Researcher: The target is a nodulation protein from Phyllobacterium, possibly one domain of it: MSQEPGIVRRLLTSARTLAATSRQEQQTLLREAAKQIEAYQSLLALYGSAAYEIDEDICGRLTDYADRIDFSYLDETRLVMLEAAAVIRRLRLLLGITPESSKP

The starting binder is a nanobody, numbered sequentially along its chain: QVQLVETGGGLVQAGGSLRLSCATSGFTFDIVSMGWYRQAPGKERELVASINRFGDAKYADSVKGRFTISRDNAKNTISLEMNSLKPDDTAVYYCNIFTFLRRSGDNWGQGTQVTVSS

Where do they meet?

Modeller: On a mostly helical surface that includes the target's loop from D70 to Y73. The binder's S33, S50, N52, D56 and K58 gather around target Y73, while its L47 and F98 lie against target R68 and F71. Binder F100 rests among target I58, R61, L62, Y65, V80 and E83. All structures are computed rather than measured, and each binding change reflects how a prediction rates the variant's interface. Each trial is compared with the template, the best design so far.

Researcher: What comes of T to R at position 99 with R to F at position 102, both in CDR3?

Modeller: The pair is predicted to impair binding severely. T99 only grazes target E76, and R102 target R61, yet the variant cannot be placed reliably. Such light contacts don't explain the loss.

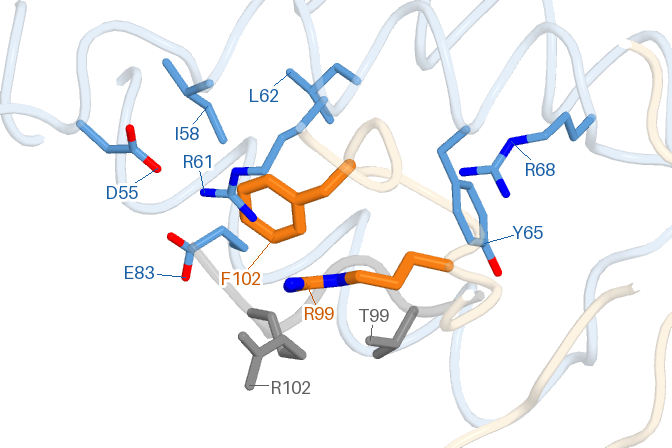
T to R at position 99 and R to F at position 102, overlaid on the template's pose near target R61, Y65 and E83, with old side chains gray, new ones orange and target residues blue. The close-ups each come from a single predicted structure, whose polar contacts are dashed; some don't hold up in repeat predictions, and the text doesn't count them.

Researcher: And R to T at position 53 with Y to W at position 59, in CDR2?

Modeller: That scores below the template. R53 has no consistent partner and Y59 just brushes target F71. The variant's placement is uncertain, leaving the cause unclear.

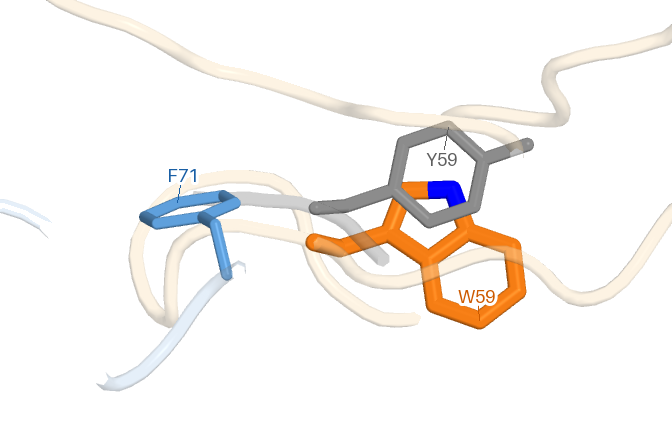
Y to W at position 59, beside target F71.

Researcher: What about S to T at position 104, in CDR3?

Modeller: Predicted binding is essentially unchanged. Serine makes no lasting contact, and threonine, one methyl group larger, only skims target D64 and R68. The template keeps serine.

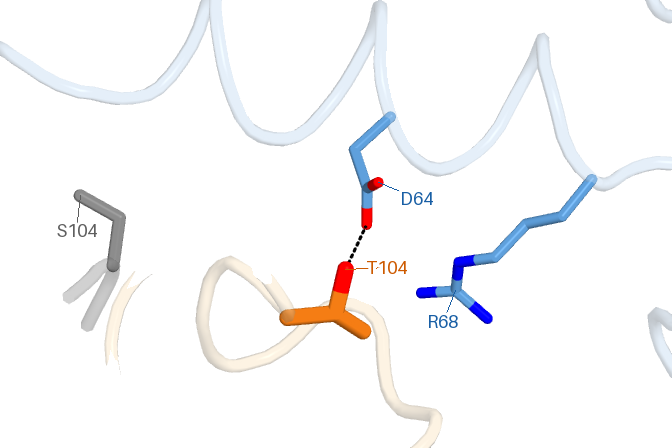
S to T at position 104 near target D64 and R68, with the old binder overlaid on the new pose.

Researcher: How does S to P at position 33, in CDR1, fare?

Modeller: It is predicted to improve binding, and becomes the template. Both residues sit against target Y73, and binder I51 gains a backbone hydrogen bond to that tyrosine. Proline restricts the backbone and offers a nonpolar ring that suits an aromatic neighbour, so it may help seat Y73.

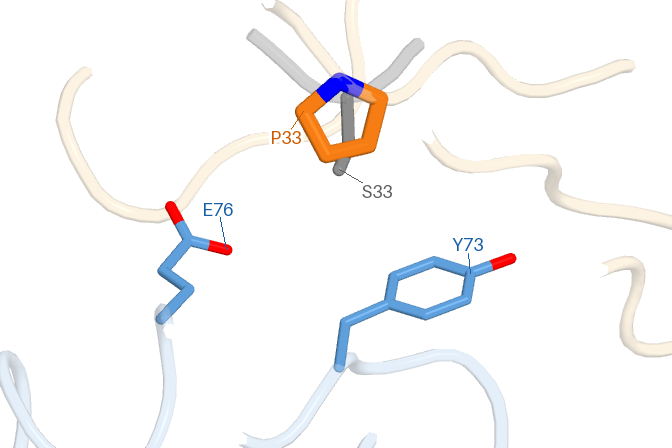
S to P at position 33, with target Y73 and E76.

Researcher: With P33 in place, what does N to F at position 52, in CDR2, do?

Modeller: The swap scores below the template. Asparagine touches target Y73 and shares a backbone hydrogen bond with it. Phenylalanine keeps the touch but loses the bond, and binder S50 and I51 lose their backbone bonds to Y73 too. The bulky ring probably shifts the tyrosine out of this network, so N52 stays.

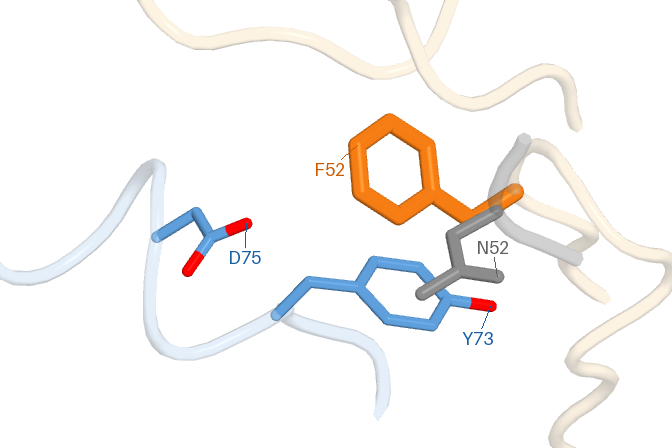
N to F at position 52, with target Y73 and D75.

Researcher: And L to E at position 101, in CDR3?

Modeller: It scores level with the template, which keeps leucine. Either side chain only grazes target R61 and E76. The template's hydrogen bond from binder T99 to target E76 disappears, as does its salt bridge from binder R103 to target D57, so those links may be individually modest or offset elsewhere.

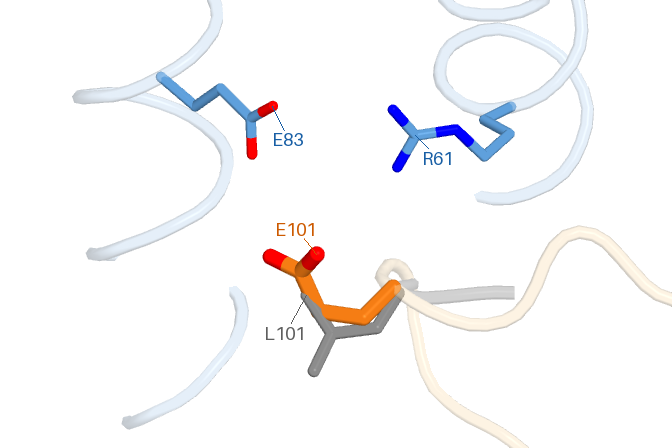
L to E at position 101, near target R61 and E83.

Researcher: What follows from D to L at position 56 with F to L at position 100?

Modeller: A large drop in predicted binding, with no dependable pose. In the template, D56 has a backbone hydrogen bond with target Y73. F100 nestles among target I58, R61, L62, Y65, E76 and V80, with backbone bonds to R61 and E76. Leucine may fill that largely hydrophobic pocket less well, but either swap could be responsible.

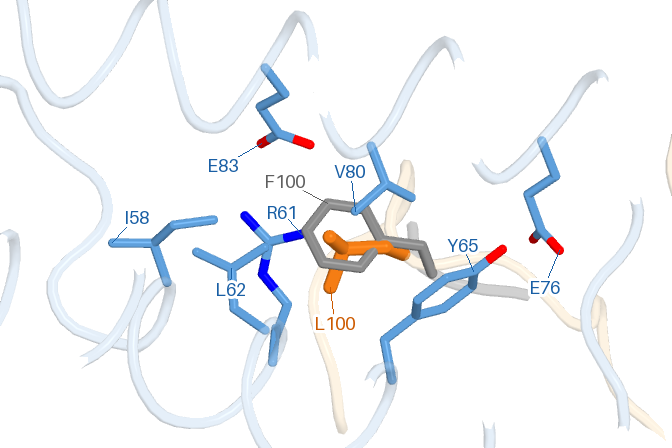
F to L at position 100, among target I58, R61, L62, Y65 and V80.

Researcher: How about R to Y at position 53 with S to I at position 104?

Modeller: Together they score far below the template. R53 lightly touches target D75, and S104 target R68. Both replacements are less polar, perhaps a poor match for charged neighbours, but the variant has no trustworthy pose to confirm that.

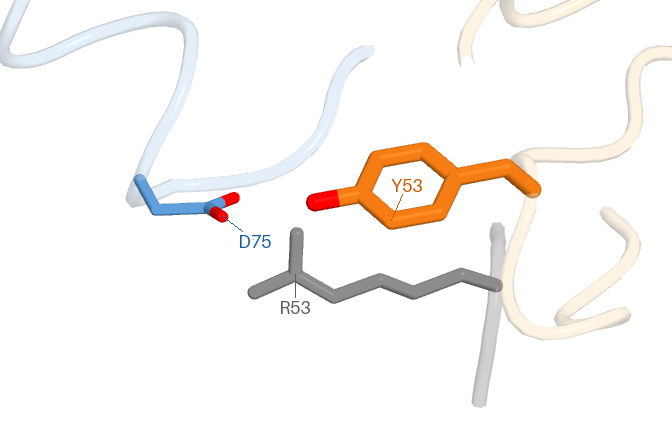
R to Y at position 53, beside target D75.

Researcher: Take I to Y at position 51 with D to V at position 56, both in CDR2.

Modeller: Binding is predicted to suffer greatly, and the docking becomes uncertain. Both original residues have backbone hydrogen bonds with target Y73. Side chains influence backbone shape, so a larger ring at 51 or a branched valine at 56 could distort the loop holding that tyrosine.

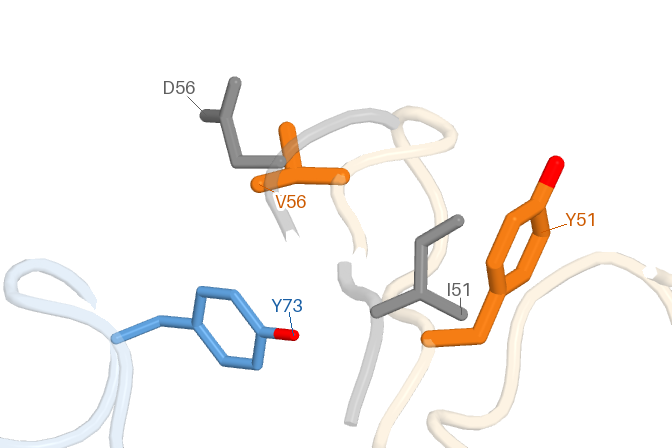
I to Y at position 51 and D to V at position 56, around target Y73.

Researcher: And R to M at position 53 with F to Y at position 100?

Modeller: This falls far below the template, without a reliable pose. Methionine removes the positive charge near target D75. Tyrosine adds a hydroxyl to the ring in the pocket by target Y65 and V80, where it might lack room or a bonding partner. The two effects can't be separated.

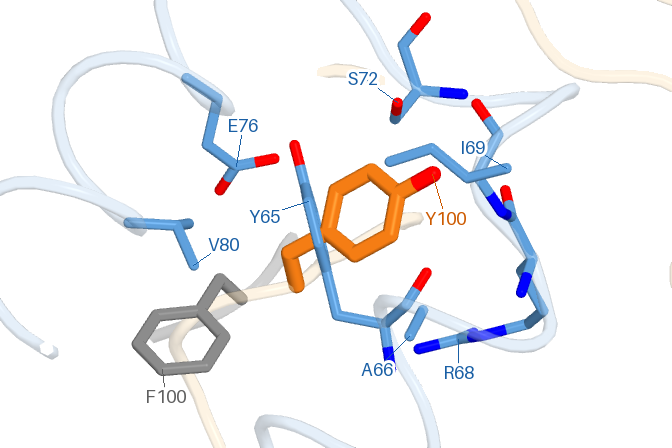
F to Y at position 100, overlaid on the template's pose near target Y65, E76 and V80.

Researcher: What does K to I at position 58, in CDR2, do alone?

Modeller: It is predicted to impair binding sharply. Binder K58 lies near target R23, a like charge, so removing it might seem helpful. But its long chain also rests against target F71 and Y73. With isoleucine no convincing pose emerges, suggesting that lysine's reach and flexibility outweigh any repulsion.

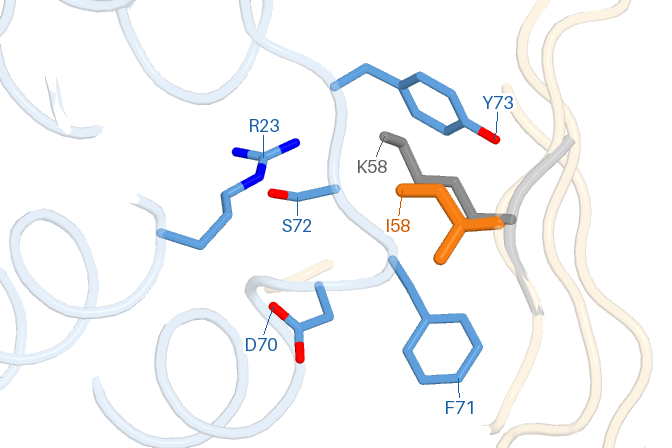
K to I at position 58, overlaid on the template's pose near target R23, F71 and Y73.

Researcher: What about F to D at position 98 with R to Q at position 103, in CDR3?

Modeller: The variant scores much lower and has no settled placement. F98 covers target R68, F71 and S72, and aspartate replaces that nonpolar surface with a charge. R103 lies along target D57, G60 and R61, forming salt bridges with D57 and D64 that neutral glutamine cannot make. Either loss could matter.

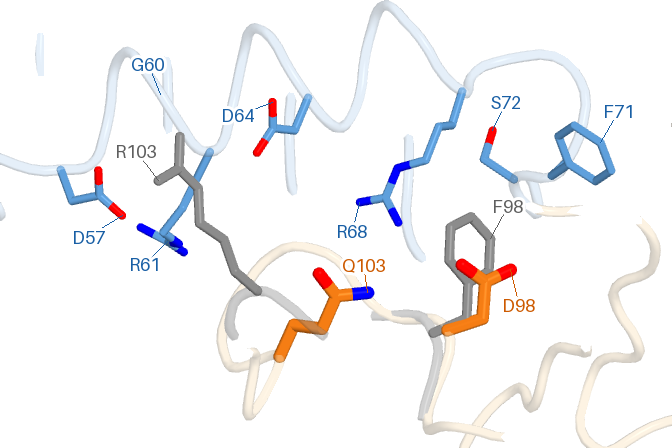
F to D at position 98 and R to Q at position 103, overlaid on the template's pose near target D57, D64, R68 and F71.

Researcher: And R to L at position 53 with F to T at position 98?

Modeller: These are predicted to impair binding heavily, leaving the pose unresolved. Leucine gives up the charge near target D75, while threonine offers target R68 and F71 a smaller, more polar surface than phenylalanine. Neither can be blamed alone.

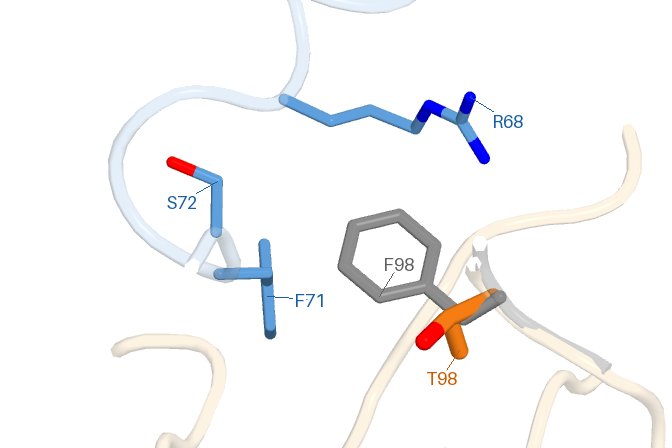
F to T at position 98, overlaid on the template's pose near target R68, F71 and S72.

Researcher: How do K to R at position 58 and F to V at position 100 fare?

Modeller: Far below the template, with no credible placement. Arginine keeps the charge near target R23 but brings a broader tip against target F71 and Y73. Valine probably leaves much of the F100 pocket empty, though this pairing doesn't isolate its effect.

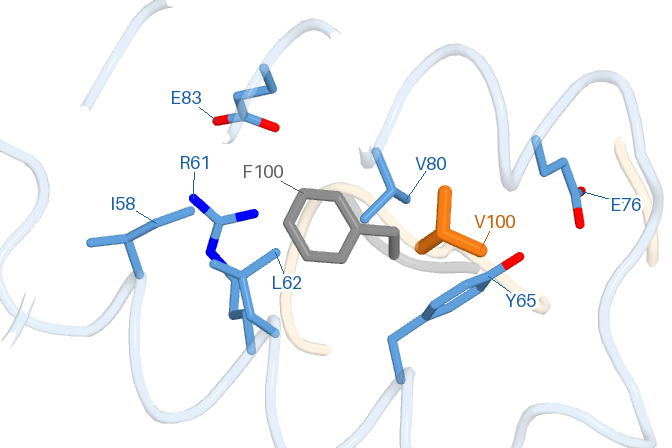
F to V at position 100, among target I58, R61, L62, Y65 and V80.

Researcher: What about F to L at position 98 with S to T at position 104?

Modeller: The pair is predicted to improve binding and is carried into the template. Leucine keeps phenylalanine's contact with target R68 but lets go of F71 and S72. Where serine only brushed R68, threonine now rests against target D64 and hydrogen bonds to it. Threonine alone made no difference before P33 was present, so the gain could come from leucine or from the combination.

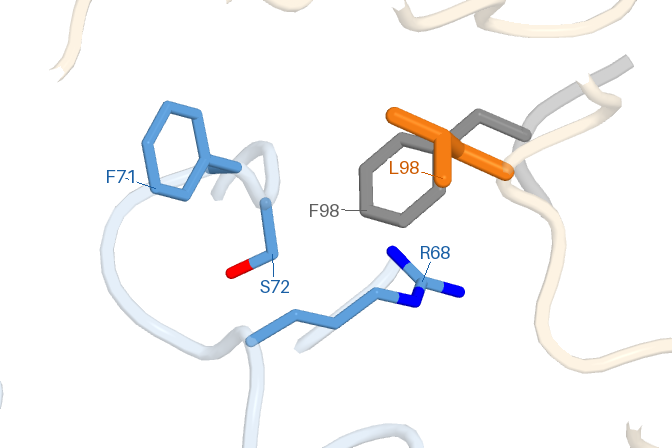
F to L at position 98, with target R68, F71 and S72.

Researcher: From there, what of L to G at position 98 with T to S at position 104?

Modeller: That scores far below the template and cannot be positioned with confidence. Glycine has no side chain to lay against target R68, and serine lacks the methyl group of the threonine beside target D64. Earlier templates tolerate serine, so glycine is the likelier cause, though that is an inference.

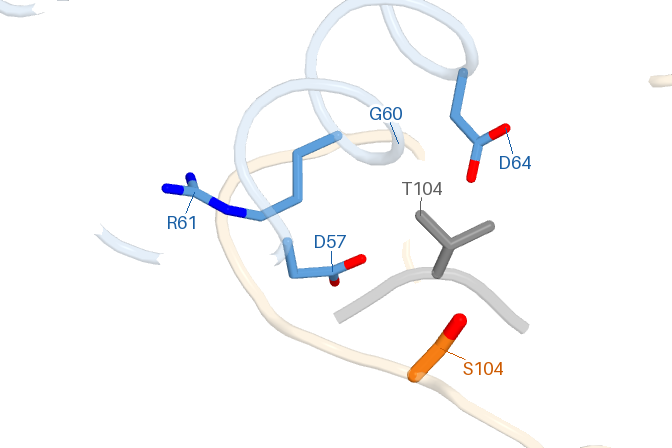
T to S at position 104, overlaid on the template's pose near target D57, R61 and D64.

Researcher: Which design comes out best?

Modeller: The one carrying P33, L98 and T104: QVQLVETGGGLVQAGGSLRLSCATSGFTFDIVPMGWYRQAPGKERELVASINRFGDAKYADSVKGRFTISRDNAKNTISLEMNSLKPDDTAVYYCNILTFLRRTGDNWGQGTQVTVSS

It scores far above the start, although its predicted interface is only moderately confident.

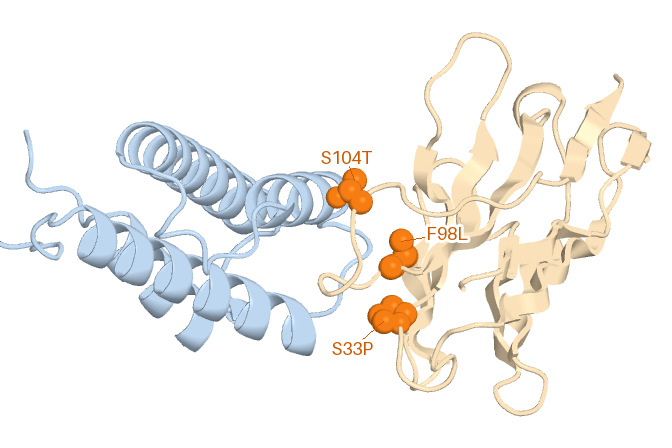
The final complex, with the target pale blue, the binder pale orange and side chains that differ from the start as orange spheres.

Researcher: So what does this target want from a binder?

Modeller: The predictions favor a close fit around target F71 and Y73: proline at binder position 33, a compact asparagine at 52 and a long lysine at 58, with hydrogen bonds to Y73 from positions 50, 51, 52 and 56. Framework L47 adds contact with target R68 and F71.

In CDR3 they favor phenylalanine at 100 for the hydrophobic pocket and a nonpolar side chain at 98, ideally leucine alongside T104. Polar partners meet the target's acidic residues: binder R53 with D75, T99 with E76, R103 with D57 and T104 with D64.

They argue against a bulky ring at 52 and isoleucine at 58. Replacing R53, D56 or F100, or putting a tiny or polar residue at 98, also looks unfavorable, but that evidence comes only from paired swaps.